The surface that the binder covered was formed by two strands and their neighboring loops, with exposed backbone edges and a patch of aliphatic side chains. It belonged to a DUF1842 domain-containing protein from an unclassified Planctomycetota bacterium. All structures and outcomes here reflect a prediction of the interface, and none was measured in a laboratory.

Target sequence: MEIEAFLLCDAATEQQGKLNILGAFDNIWAKQLPAKHPQCSIAARIRFETIEQGDHSVRIQIIDEDGHNIAPKLEGQIAFRPGPNLGSSAANLILNIHGLEFKKYGRYQIDLAVDSQIQASLPLRVSEVPTKPGM

Starting minibinder, 94 residues: SEEDEEEDHSGVLDELIKSGEGVDFRLKFKTNYKLKKSDSPELTERKIRRLRRFYERFVERQREKGYKVKLKFEVDEDLKVTVEVEIEYKAPQQ

In silico complex, binder last:
Amino acid sequence: MEIEAFLLCDAATEQQGKLNILGAFDNIWAKQLPAKHPQCSIAARIRFETIEQGDHSVRIQIIDEDGHNIAPKLEGQIAFRPGPNLGSSAANLILNIHGLEFKKYGRYQIDLAVDSQIQASLPLRVSEVPTKPGM
Amino acid sequence: SEEDEEEDHSGVLDELIKSGEGVDFRLKFKTNYKLKKSDSPELTERKIRRLRRFYERFVERQREKGYKVKLKFEVDEDLKVTVEVEIEYKAPQQ
């Protein structure tokens, strides 16, 4: 099993197995807190080989520096059931997230776990926009 | 205008898109909201109705994409709202 893609982005789409990722980013600038990010996407592409047929657990979560989830985590199963002639398959997963709220400036982390093992992590920083009250 | 209307459901999954030959998904998310006991019964009911409507609309959008979706929405005596959404997609058999 391989993670072929895992990105936080402005938008992601899928067309006939093709994953489109627009505007991958790792920093959000905010003038004040709480900061609401109107729209973002988490896109993943996970490759399973024929020997890996069966059920696989998956979890995606966004955590702050204290390890608290800032949004509901996604949990579940991906079942890979290939036909006799299918060698491997990539699963695309797109989570479109509306109104993601950050209550603190600082570092956040987005984790992808498969079969209870973290397989990929993304950094995210929420940064305060500098205020210039003069020189 | 009210700038807080989105706080009660921040970070909600608006869409789940999957693809993959021979791949089925069964995915869920669970969240809890604690409503203030100090709110009036009318305000409490309005907040519960707003949360319920938000998740019902989310479920409808997923079903329009062809997903099988289950929603569990419960409010207990302590004004804890539990929301659980399960989304299932099965690939066509080859």

Initially, the binder's first strand paired with the backbone of target N92, I94 and N96, while its second strand and the preceding loop ran along target E75, Q77, A79 and R81. Residues below are the binder's unless assigned to the target.

Step 1 introduced H9Y/D14L, and computed binding went up. D14 had paired with target N96, whereas L14 lay against target L74 and L95, and L13 took over the backbone bond to target N96. Position 9 only grazed target H98 before and after. Covering hydrophobic surface with leucine was a plausible source of the gain, although the edits were not separated. Both entered the running best.

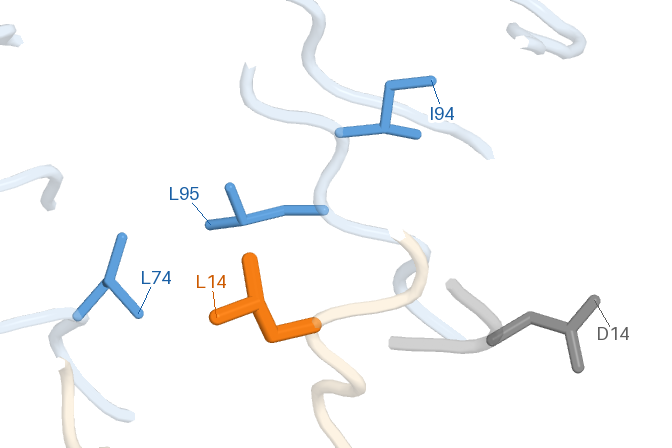
D14L beside target L74, I94 and L95 (blue), with the old side chain gray, the new one orange, and the old binder laid onto the new pose. These views use one predicted model apiece and draw its polar contacts as dashes; the text goes by what most predictions agree on, which may be fewer bonds.

In step 2, L13F/K65R was disfavored by the calculation. F13 kept leucine's backbone bond to target N96 and its contact with target H98, and position 65, in the second helix, had no lasting target contact. Nearby, V12 left target P72 and E15 lost a hydrogen bond to target N96, losses that may have outweighed new packing by L14 and L27.

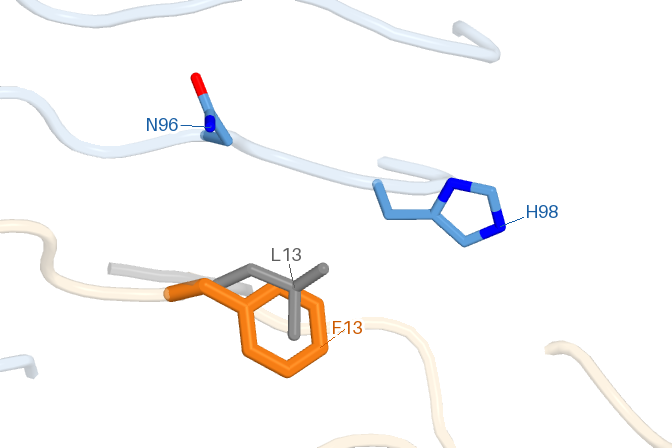
L13F with target N96 and H98.

With L16K/I17M in step 3, computed binding fell sharply. L16 had rested on target E14 and paired with target I94, but K16 merely brushed target E14 and G17. The pose shifted, and M17 met target A90. Disturbed strand pairing probably cost more than the lysine could recover near an acidic residue.

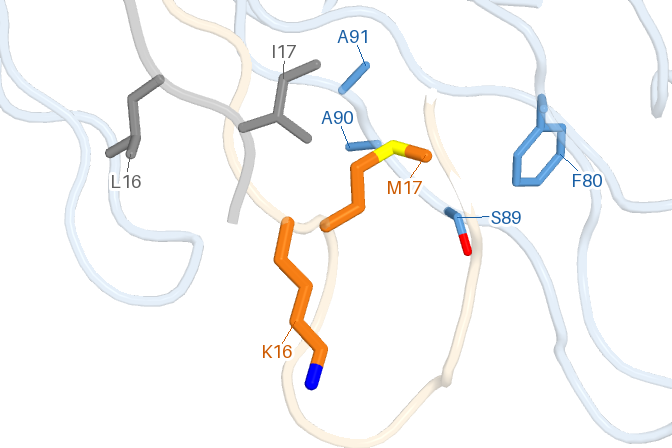
L16K/I17M with target F80, S89, A90 and A91, the old binder overlaid on the new pose.

The calculation disfavored Y9E/K18R in step 4. Position 9 remained at the fringe of target H98, and arginine reproduced lysine's contact with target E14 and backbone bond to target N92. These unchanged contacts did not explain the decline.

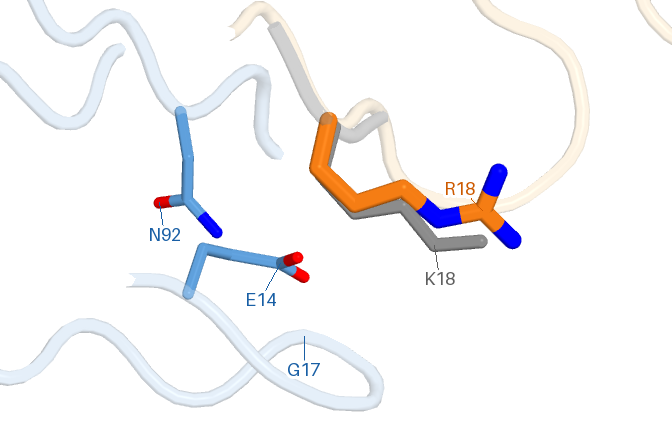
K18R with target E14, G17 and N92.

Step 5 made the single edit I17T, and computed binding went down. Isoleucine had only skimmed target N92 and L93, whereas threonine hydrogen-bonded to target E14 and lay against target N92. The new polar contact apparently did not compensate for other changes, which included V12 parting from target P72.

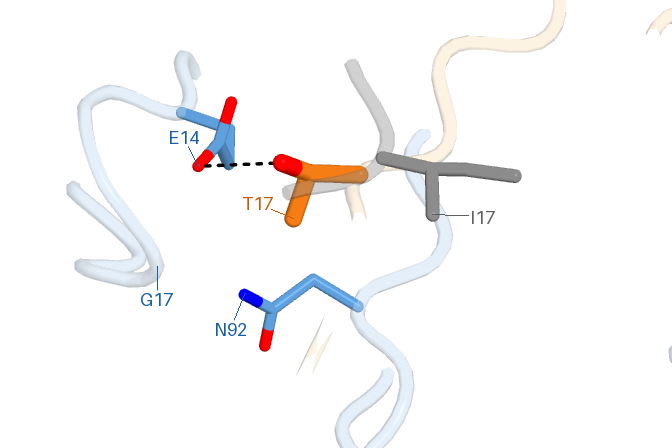
I17T with target E14, G17 and N92, the old binder overlaid on the new pose.

Q93E, in step 6, left computed binding about the same. This loop position near the binder's C terminus had no persistent target contact with either side chain, and the edit was not kept.

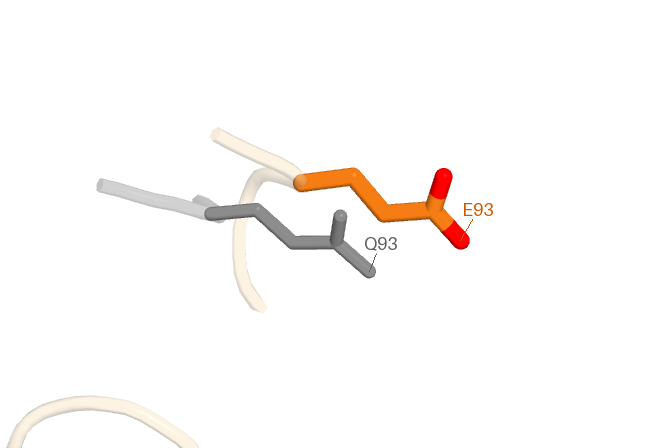
Q93E, with no target residue near enough to draw.

Step 7, I17F/F25I, was disfavored by the calculation. F17 replaced isoleucine's marginal contacts with packing against target E14 and I94 and a backbone bond to target N92. I25 retained target I78 and also reached target L93. The added contacts gave no clear reason for the loss.

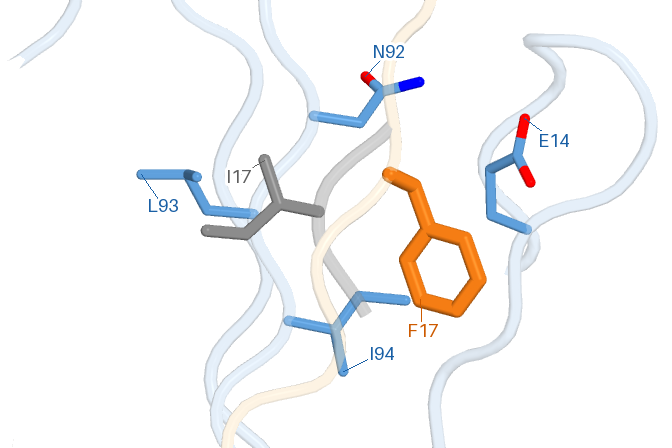
I17F with target E14, N92, L93 and I94.

Computed binding was essentially unchanged by E5D/F29Y in step 8. F29 had been at the edge of target K73, and Y29 settled against target L74, while position 5 in the first helix had no steady partner. Neither edit was carried forward.

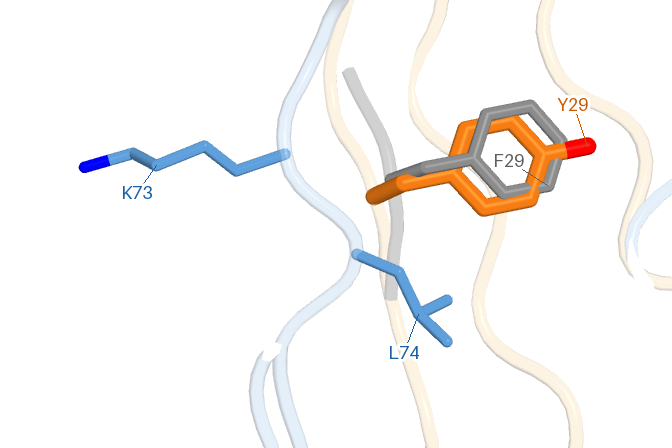
F29Y with target K73 and L74.

In step 9, I17N/K30F was strongly disfavored. N17 exchanged isoleucine's faint contacts for packing against target E14. F30 paired with the backbone of target K73 and leaned on target E75, where lysine had hardly engaged the target. Asparagine's low strand propensity or the removal of a positive charge near target E75 may have mattered, but neither was isolated.

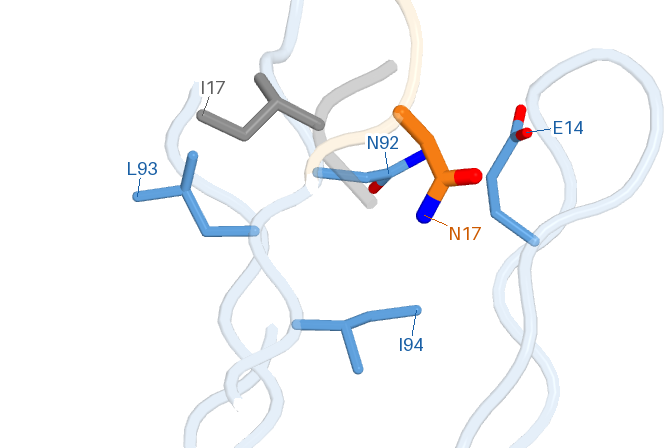
I17N with target E14, N92, L93 and I94.

Step 10 tested F25I alone, and computed binding held roughly level. Isoleucine added target A91 and L93 to phenylalanine's contact with target I78, so wider hydrophobic contact here brought no evident benefit. The edit was dropped, and it suggested that the loss in step 7 came from I17F or the combination.

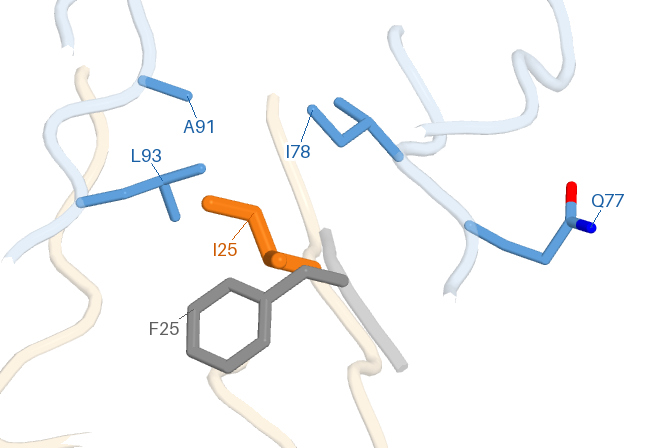
F25I with target Q77, I78, A91 and L93.

F25R, in step 11, was favored by the calculation and joined the running best. Arginine gave up phenylalanine's contact with target I78 and found no stable replacement, but the pose shifted. Backbone bonds from G11, L13 and E15 to target H98, N96 and I94, respectively, were lost, and E15 now paired with target N96 and I17 with target I94. E7 gained a salt bridge to target K103, while Y9 bonded to the backbone of target N69 and met target I70. The benefit therefore seemed indirect, arising from a realigned first strand.

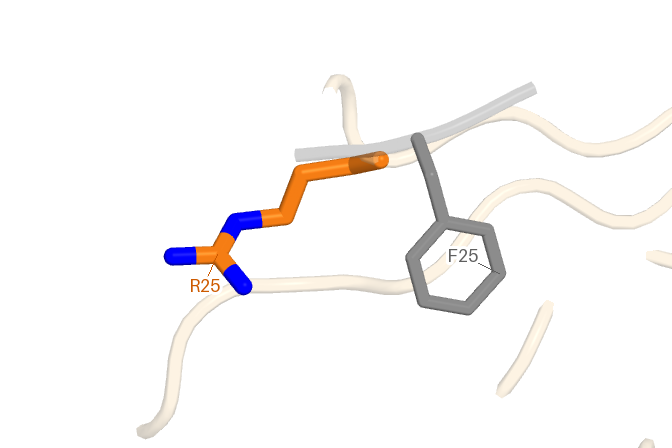
F25R, the old binder overlaid on the new pose, with no target residue near enough to draw.

Step 12 brought V12G/E15D, and computed binding dropped steeply. Valine had nestled against target P72 and L100, whereas glycine only grazed target L95 and N96. D15 paired with target I94 instead of N96, and the recently gained contacts of E7 and Y9 disappeared. Glycine and aspartate are both poor strand formers, which may have let the strand slip.

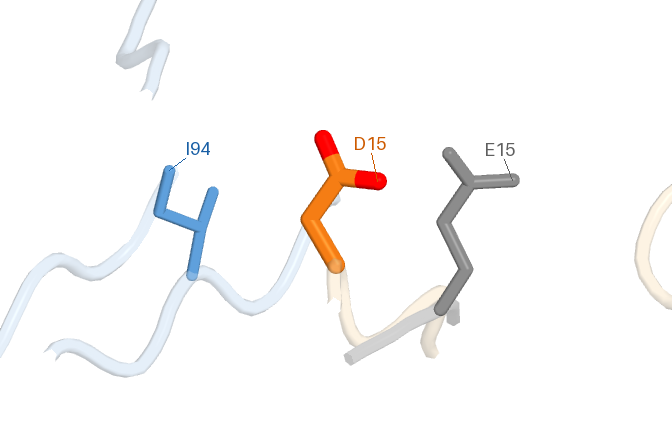
E15D with target I94, the old binder overlaid on the new pose.

Computed binding rose with I17T/V59A in step 13, and both edits were retained. T17 kept isoleucine's backbone bond to target I94, and position 59 in the second helix had no steady target contact in either form, so the contacts left the gain unexplained. The contrast with step 5 could have reflected the altered strand alignment, V59A, or both.

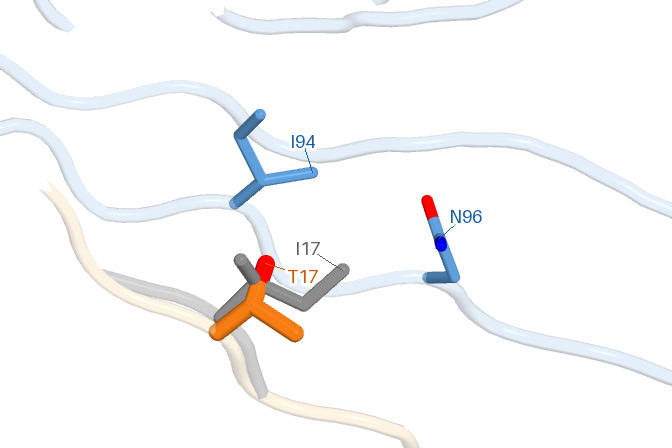
I17T with target I94 and N96.

Step 14 applied L13F by itself, with no appreciable change in computed binding. Both residues paired with the backbone of target H98 and lay against it, so the aromatic ring seemed to add little. The running best kept leucine.

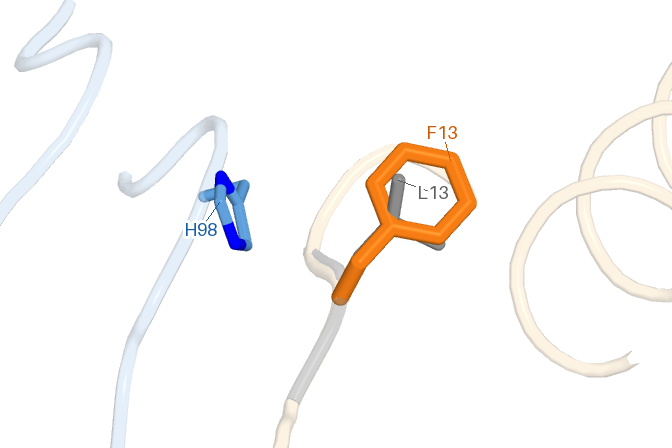
L13F with target H98.

The calculation strongly disfavored E15L/L16I in step 15. E15 had hydrogen-bonded to target N96, and L16 had covered target L74 and L95. In the different pose that resulted, L15 sat against target I78 and L93, while I16 contacted target E14 and paired with target N92. Making position 15 hydrophobic may have erased the polar and nonpolar alternation that oriented the strand.

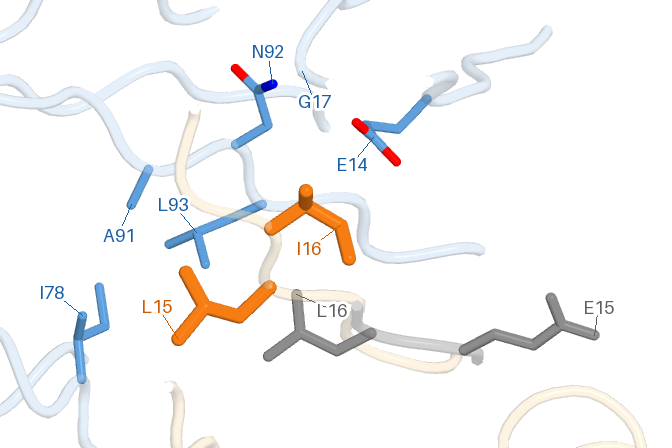
E15L/L16I with target E14, I78, N92 and L93, the old binder overlaid on the new pose.

In step 16, Y9N/F54S raised computed binding and became the running best. Tyrosine had spanned target N69 to P72, but asparagine touched only target P72, and S54 gave up phenylalanine's contact with target H98. V12 also left target L100, and E15 and S19 each lost a hydrogen bond. These losses did not account for the improvement, and neither edit could be credited alone.

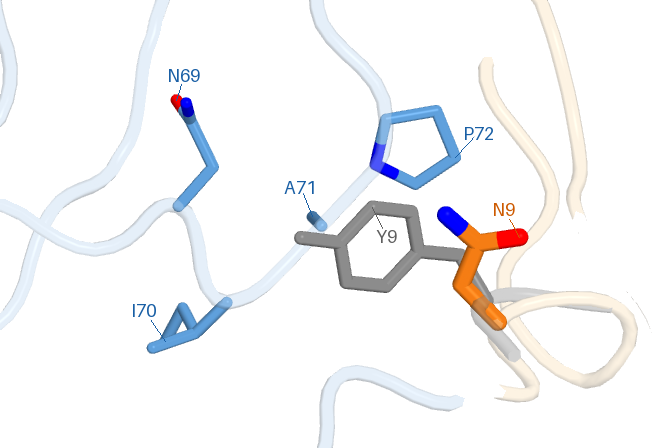
Y9N with target N69, I70, A71 and P72.

The step 16 design was the best overall. It carried H9N/D14L/I17T/F25R/F54S/V59A relative to the start, its computed binding was far higher, and its interface was predicted with confidence.

Final sequence: SEEDEEEDNSGVLLELTKSGEGVDRRLKFKTNYKLKKSDSPELTERKIRRLRRSYERFAERQREKGYKVKLKFEVDEDLKVTVEVEIEYKAPQQ

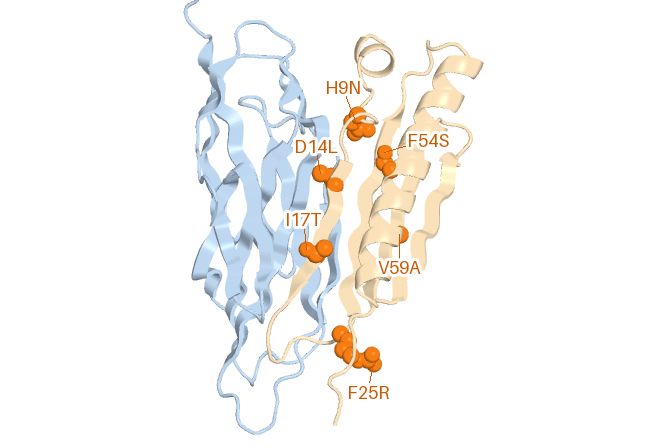
The whole final complex, with the target pale blue, the binder pale orange and side chains that differ from the start as orange spheres.

Overall, the predictions favored a binder that paired with both target strands. L13, E15, T17 and S19 followed the backbone of target H98, N96, I94 and N92, while G22, D24, K28 and K30 followed target R81, A79, Q77 and E75. Leucines at 14 and 16 covered target L74 and L95, with a polar glutamate between them, supported by V12 on target P72 and an aromatic residue at 29 on target L74. Position 25 did better as arginine than as either hydrophobic residue, and small polar residues were accepted at 9 and 54, as was threonine at 17 in the final alignment. The changes to avoid, each seen only in a paired edit, were glycine at 12, aspartate or leucine at 15, lysine or isoleucine at 16, and methionine, phenylalanine or asparagine at 17. Preserving the first strand's alignment appeared to matter more to predicted binding than adding contacts.